# A helical minibinder on a SnoaL-like domain

The starting design is a 70-residue helical minibinder that lays its second and third helices across several strands and a loop of its target, a SnoaL-like domain-containing protein from Leucosporidium creatinivorum. All the complexes here are models, and every binding outcome is a prediction drawn from them rather than a measurement.

Target: MSNTNENNKQVAIEYVNEVWGKGNVDLIDKLMNDKVKLISPLTGPLAGREALKKTIIGLRKSFPEFTSKLISPAIAETVAEGQFVVLRYSSQGKHTGPAYLDVPAGMPKLAQDNTGKQFDLTGIAWLRFEEGRIVEVVEEESALEVLSQLGLVEMKKEV

Starting design: MKKTIQERVDEAKAAVAAAYKSGNREEISDAQDRLALVEFLAPLEDKRARYGSSPLTDRIIRLIEKELAS

Modelled complex:
């Protein structure tokens, strides 16, 4: 009986909807391995539960209404190479909190408080599982489009 | 000729409409899930068109198509 795939799908759903969608960072200890790795063009690479918690808390301080949700069924697969879930998600936020300065090196900062700038994105997540917990997440979304929506990337006009 | 993603989306939307006419909750949920999976193909095919094939993109497409065929 393949309850493993169904359990992994439920963990992935909670990760998107509860952890990111509602900021329920306490669930990270239940859902994720202590050495979990996250690869995202927006946050840069993160390693470990505490780095992820700090990132989500910091993001939601600057974007208090940040939310995410699943916009596809989760699809689970168990093969010789491992256990995986893939899904599609959407995320939104409005900058009504403090400046957002805690960004990866080289990324532009949202240096002003309460700019009112909004973003709306869709992305793809690939999650790898071991023993019912997430050990790796790869997220793909357009960082350039999000930065543009936040006014951090512009075409220069010539004189 | 293969159907375009948009043609498949249109067909999946029609299936959702038909399921609503049936009034069957499981049929509605199933049709909605299938529409969402067909819509998931669009960004994956766009990535492949822009950046070429990748093992992960191709694998996700195959997983979605397998789910749709079941």
């Amino acid at each position: 009986m393949s309850n493993t795939n169904e359990n992994n799908k439920q963990v992935a759903i909670e990760y998107v909807n509860e952890v990111w969608g509602k900021g329920n960072v306490d669930l990270i200890d239940k859902l994720m391995n202590d050495k979990v790795k996250l690869i995202s063009p927006l946050t840069g690479p993160l390693a470990g539960r505490e780095a992820l918690k700090k990132t989500i808390i910091g993001l939601r301080k600057s974007f208090p209404e940040f939310t995410s949700k699943l916009i596809s069924p989760a699809i689970a697969e168990t093969v010789a190479e491992g256990q995986f879930v893939v899904l599609r998600y959407s995320s939104q936020g409005k900058h009504t909190g403090p400046a957002y300065l805690d960004v990866p090196a080289g990324m532009p900062k949202l240096a002003q408080d309460n700019t009112g700038k909004q973003f709306d994105l869709t992305g793809i997540a690939w999650l790898r599982f071991e023993e019912g917990r997430i050990v790796e997440v790869v997220e793909e979304e357009s960082a350039l489009e999000v930065l543009s929506q936040l006014g951090l990337v512009e075409m220069k006009k010539e004189v | 000729m293969k159907k375009t993603i948009q043609e498949r989306v249109d067909e999946a939307k029609a299936a959702v409409a038909a399921a609503y006419k049936s009034g069957n909750r499981e049929e509605i949920s199933d049709a909605q899930d299938r529409l969402a999976l067909v819509e998931f193909l669009a960004p994956l095919e766009d990535k492949r068109a822009r950046y070429g094939s990748s093992p992960l993109t191709d694998r996700i497409i195959r997983l979605i198509e397998k789910e749709l065929a079941s």

On binder helix 2, Asp33, Leu37, Phe40, Pro43 and Leu44 cover the target from Pro73 to Ile124, and Lys47 forms a salt bridge with target Glu140. On helix 3, Leu56, Arg59, Ile60, Leu63 and Ile64 meet target Ile75, Glu77, Phe84, Val86 and Trp126.

Each step makes mutations in the best binder so far, called the parent sequence, and is judged against it.

## The middle of helices 2 and 3

Q: Binder Phe40 rests against target Ser72, Leu87, Arg88 and Ile124, and binder Ile60 against target Val86. What do Phe40→Pro and Ile60→Val do?

A: The pair is predicted to be strongly deleterious, and no reliable pose emerges. Proline probably disturbs helix 2 while both mutations remove hydrophobic surface, though their effects cannot be separated.

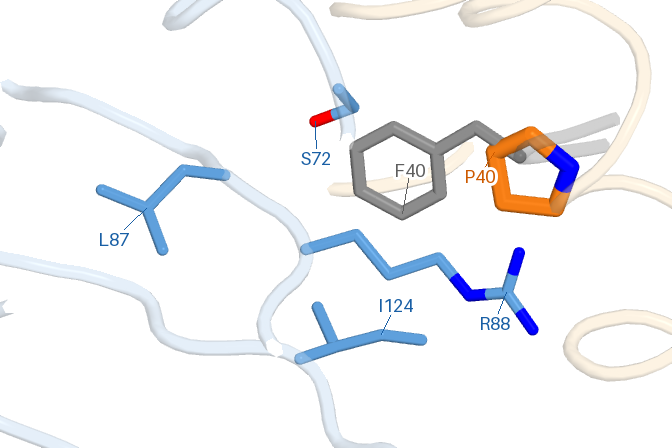
Phe40→Pro beside target Ser72, Leu87, Arg88 and Ile124, with the old side chain gray, the new one orange and the target's residues blue. These views use one predicted model apiece and draw its polar contacts as dashes; the text goes by what most predictions agree on, which may be fewer bonds.

Q: Binder Arg59 makes a salt bridge with target Glu77 and leans on target Phe84. How does Arg59→His fare alongside Phe40→Leu at the four-residue patch?

A: The variant is far inferior by the score, with its placement uncertain. Leucine may underfill the patch, and histidine is shorter than arginine and mostly uncharged.

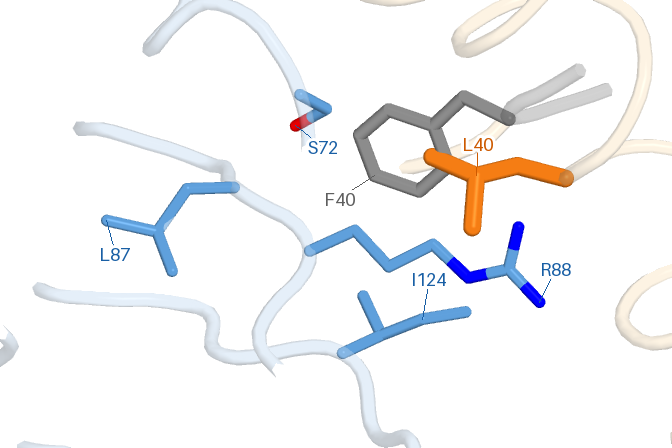
Phe40→Leu with target Ser72, Leu87, Arg88 and Ile124.

Q: Binder Ala36 just grazes target Ile71, Ser72 and Pro73, while binder Leu44 touches target Ile124. What follows from Ala36→Ile with Leu44→Met?

A: A large deleterious effect is predicted, and the model finds no dependable arrangement. A branched side chain may crowd the target loop, but isoleucine is not tested alone.

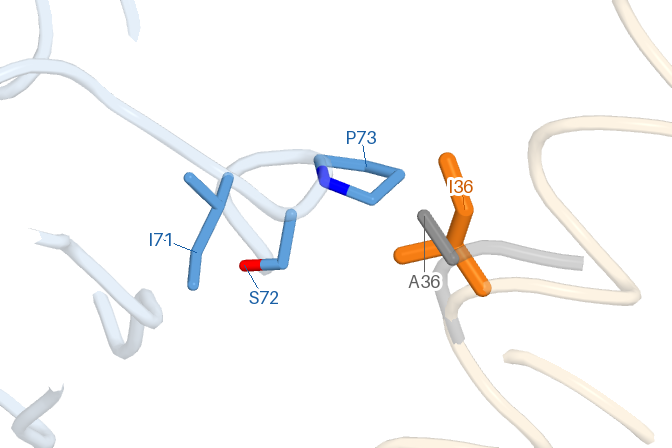
Ala36→Ile with target Ile71, Ser72 and Pro73.

Q: What about Phe40→Tyr with Arg59→Tyr, altering both the ring near target Leu87 and the partner of target Glu77?

A: This step is inferior by the score. Binder Tyr40 keeps the old contacts and hydrogen-bonds to the backbone of target Leu87. Binder Tyr59 hydrogen-bonds to target Glu77 and touches Trp126, while binder Leu63 reaches target Ile75. The new bonds may not repay the cost of taking two hydroxyls out of water.

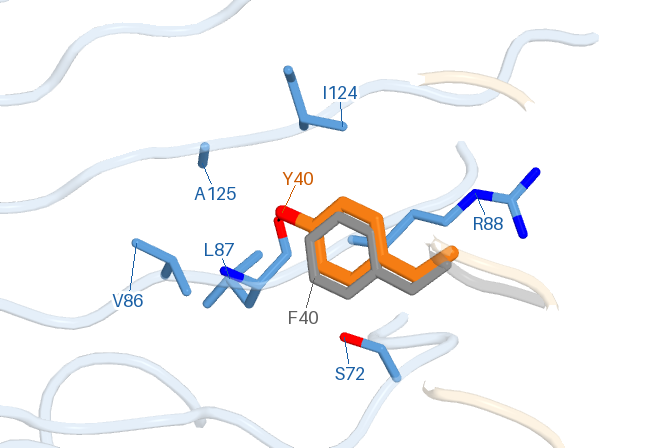
Phe40→Tyr with target Ser72, Val86, Leu87, Arg88, Ile124 and Ala125.

## The target's strands and Pro73

Q: What happens when Arg59→Phe alone replaces the side chain that meets target Glu77 and Phe84?

A: The mutation is predicted to be beneficial and enters the parent sequence. Binder Phe59 sits against target Phe84 and Trp126, which seem to suit a nonpolar ring. Binder Lys66 takes over the salt bridge with target Glu77, and binder Leu63 and Glu67 gain contacts with target Val86 and Ile75, respectively.

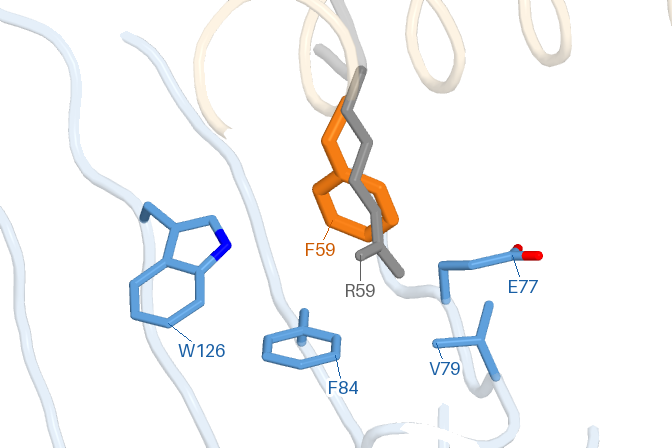
Arg59→Phe with target Glu77, Val79, Phe84 and Trp126.

Q: Binder Phe40 now touches target Val86 as well as its original four partners. How does Phe40→Trp compare?

A: By the score, it is much inferior. Tryptophan keeps all five partners and binder Phe59 gains target Val86, but binder Pro43, Leu44 and Ile64 lose their contacts with target Arg88, Ile124 and Ile75, respectively. The larger ring probably props its neighbors away from the surface.

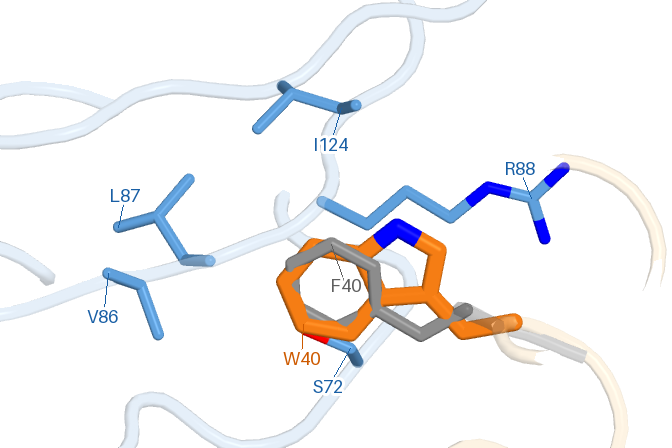
Phe40→Trp with target Ser72, Val86, Leu87, Arg88 and Ile124.

Q: Binder Leu37 lies on target Pro73 and Ile75. What does Leu37→Met do?

A: It is predicted to be roughly neutral and is not kept. Methionine touches the same two residues, suggesting that either nonpolar side chain serves here.

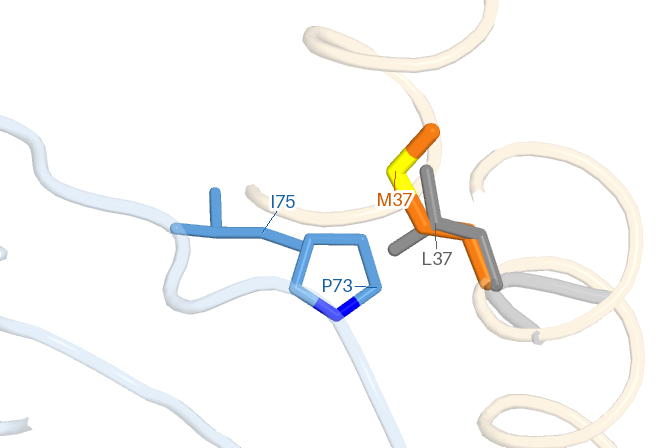
Leu37→Met with target Pro73 and Ile75.

Q: Binder Val9, on helix 1, has no lasting target contact, while binder Leu56 meets target Trp126 and Val138. What comes of Val9→Leu with Leu56→Met?

A: The pair is superior by the score, and both mutations carry forward. Leu9 stays off the interface, Met56 keeps both partners, and binder Phe59 gains target Val79. Flexible methionine may settle better against the tryptophan, or leucine may steady helix 1.

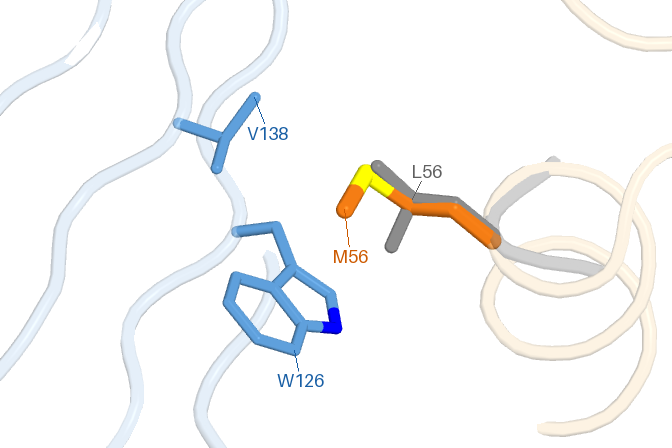
Leu56→Met with target Trp126 and Val138.

## Along the two contact helices

Q: Binder Asp30 makes no persistent contact, Ala36 skims the target loop, and Phe40 covers its five-residue patch. How do Asp30→Asn, Ala36→Gln and Phe40→Leu fare?

A: Together they are predicted to be highly deleterious, leaving the pose in doubt. Crowding at the loop and loss of the ring are both plausible causes.

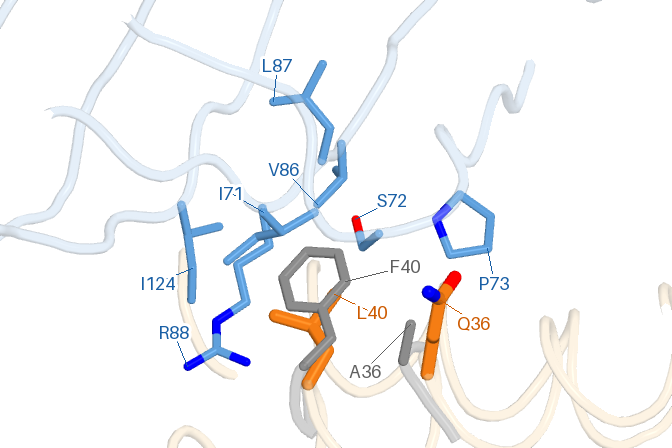
Phe40→Leu and Ala36→Gln with target Ile71, Ser72, Pro73, Val86, Leu87, Arg88 and Ile124.

Q: What about Ala36→Ile, Leu37→Val and Phe40→Ile, at the binder positions facing the target loop, Ile75 and the patch around Leu87?

A: The result is markedly inferior by the score, and no trustworthy complex appears. All three new residues branch at the beta carbon, which may strain the helix and fit the surface poorly.

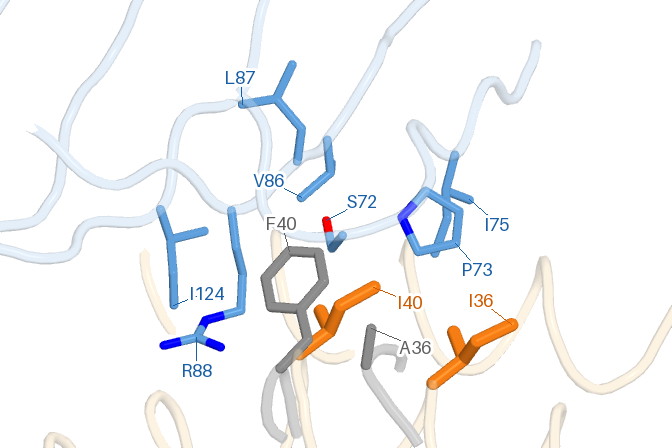
Phe40→Ile and Ala36→Ile with target Ser72, Pro73, Ile75, Val86, Leu87, Arg88 and Ile124.

Q: Binder Met56 contacts target Trp126 and Val138, binder Phe59 contacts target Val79, Phe84 and Trp126, and binder Glu67 contacts target Ile75. What do Met56→Ala, Phe59→Arg and Glu67→Arg do?

A: The prediction is strongly deleterious, without a settled pose. The likely cost is losing both nonpolar side chains over target Trp126, although the charge reversal may contribute.

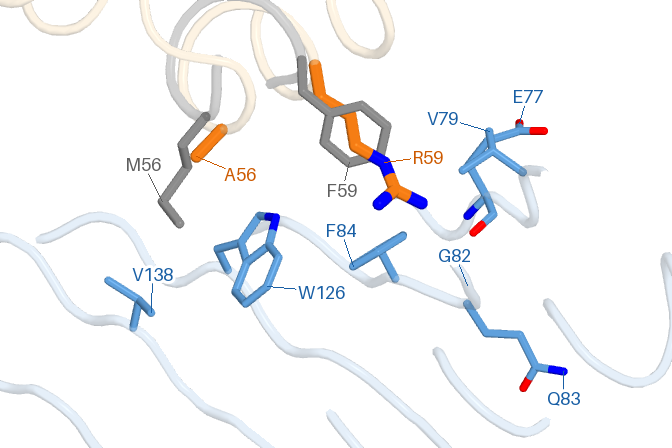
Phe59→Arg and Met56→Ala, laid onto the parent's pose, with target Glu77, Val79, Phe84, Trp126 and Val138.

Q: Binder Pro43 and Leu44 both touch target Ile124 in the current parent, and binder Tyr51 has no regular partner. What follows from Pro43→Val, Leu44→Met and Tyr51→Gln?

A: This combination is predicted to be beneficial, and all three join the parent sequence. Val43 meets target Arg88, Met44 stays on target Ile124, and Gln51 remains free. Removing a proline may regularize helix 2, but no single mutation can take the credit. Since Met44 also appears in the Ala36→Ile variant, suspicion there shifts toward the isoleucine.

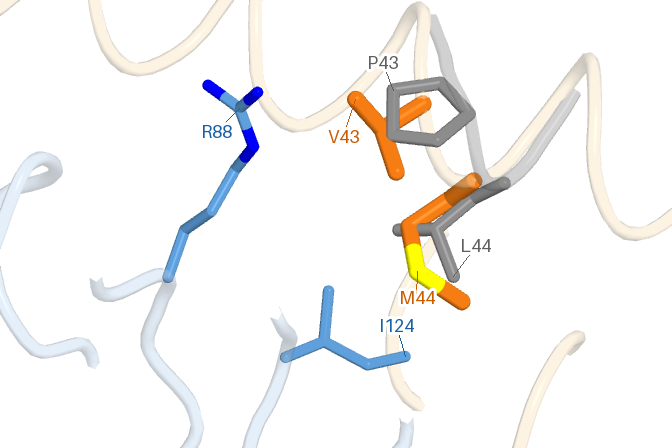
Pro43→Val and Leu44→Met with target Arg88 and Ile124.

## The face of helix 3

Q: Binder Glu67 rests against target Ile75. How does Glu67→Leu fare?

A: It is far inferior by the score. Leu67 still touches target Ile75, and binder Phe40 and Val43 gain target Ile75 and Ile124, respectively, but binder Ile64 loses Ile75. The packing may shift unfavorably, though these contacts hardly explain so large a drop.

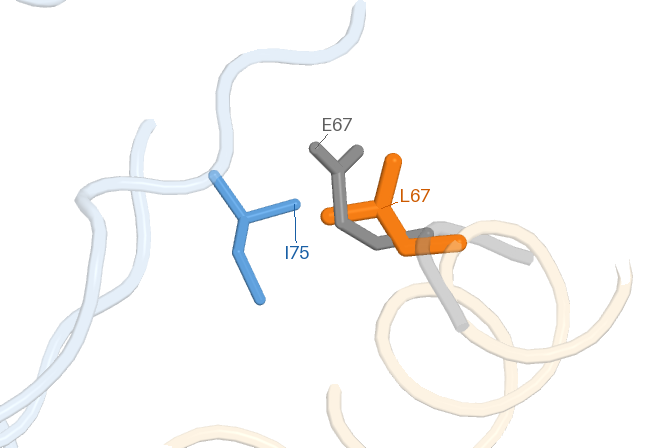
Glu67→Leu with target Ile75.

Q: What does Phe59→Val do where the binder's ring spans target Val79, Phe84 and Trp126?

A: The mutation is predicted to be severely deleterious. Valine holds no lasting contact with the target and is presumably too short to reach the patch.

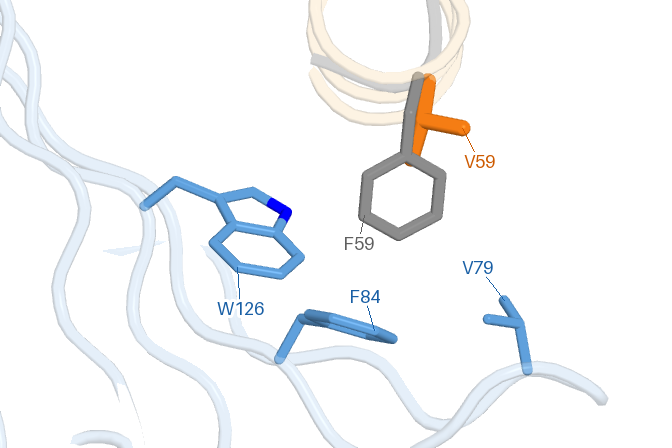
Phe59→Val with target Val79, Phe84 and Trp126.

Q: What happens with Phe40→Met at the patch around target Leu87, plus Met56→Ala and Phe59→Arg at the two positions covering target Trp126?

A: The score marks this variant as greatly inferior. Met40 trades target Ser72 for Ile75, Ala56 loses contact, and Arg59 keeps only a salt bridge with target Glu77. Binder Ala36 and Lys47 gain packing on target Ser72 and Glu140, respectively, while binder Val43 leaves target Arg88. These gains probably cannot offset the weaker cover over Trp126.

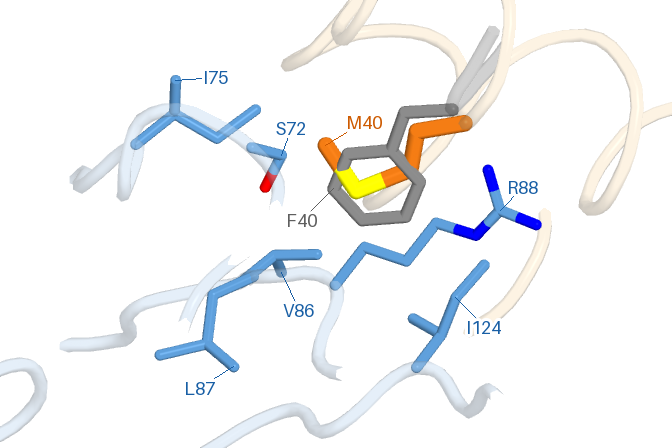
Phe40→Met with target Ser72, Ile75, Val86, Leu87, Arg88 and Ile124.

Q: Binder Arg50 has no stable target partner, while binder Phe59 meets target Val79, Phe84 and Trp126. What comes of Arg50→Gln with Phe59→Ile?

A: A strongly deleterious effect is predicted. Gln50 stays off the target, and Ile59 leaves all three partners for target Glu81, which also forms a salt bridge with binder Arg62. Binder Val43 and Lys47 gain packing on target Ile124 and Glu140, respectively, but binder Phe40 loses target Ser72. As with valine, nonpolar character seems insufficient without the ring's reach.

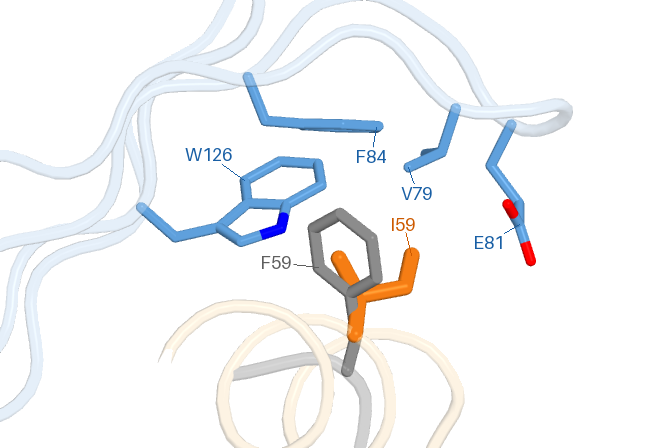
Phe59→Ile with target Val79, Glu81, Phe84 and Trp126.

## The complete interface

The best design carries Val9→Leu, Pro43→Val, Leu44→Met, Tyr51→Gln, Leu56→Met and Arg59→Phe. It is far superior to the start by the score, and its interface is modeled with confidence.

Final design: MKKTIQERLDEAKAAVAAAYKSGNREEISDAQDRLALVEFLAVMEDKRARQGSSPMTDFIIRLIEKELAS

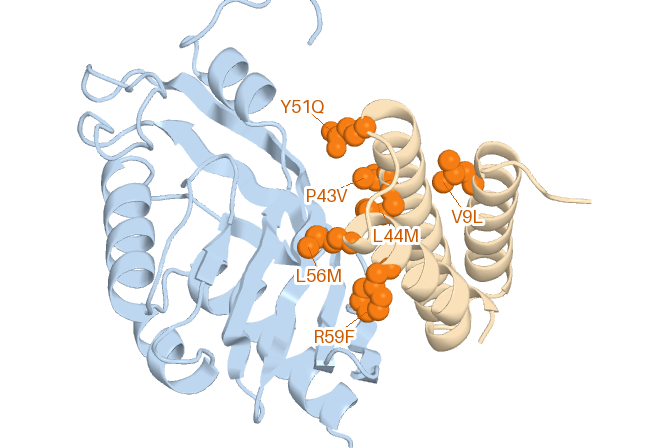
The whole final complex, with the target pale blue, the binder pale orange and the side chains that differ from the start as orange spheres.

The predictions favor two binder phenylalanines: Phe40 on target Ser72, Val86, Leu87, Arg88 and Ile124, and Phe59 on target Val79, Phe84 and Trp126. Around them, the favored binder has nonpolar side chains: leucine or methionine at 37, Val43 and Met44 by target Arg88 and Ile124, Met56 by target Trp126 and Val138, and Ile60, Leu63 and Ile64 across target Val86 and Ile75. At the edges, binder Lys47 and Lys66 pair with target Glu140 and Glu77, and binder Glu67 is preferred to leucine.

The predictions disfavor tryptophan at binder position 40 and valine or arginine in place of Phe59. On the weaker evidence of combined mutations, they also argue against other replacements for either ring, enlarging Ala36 and trimming position 56 to alanine.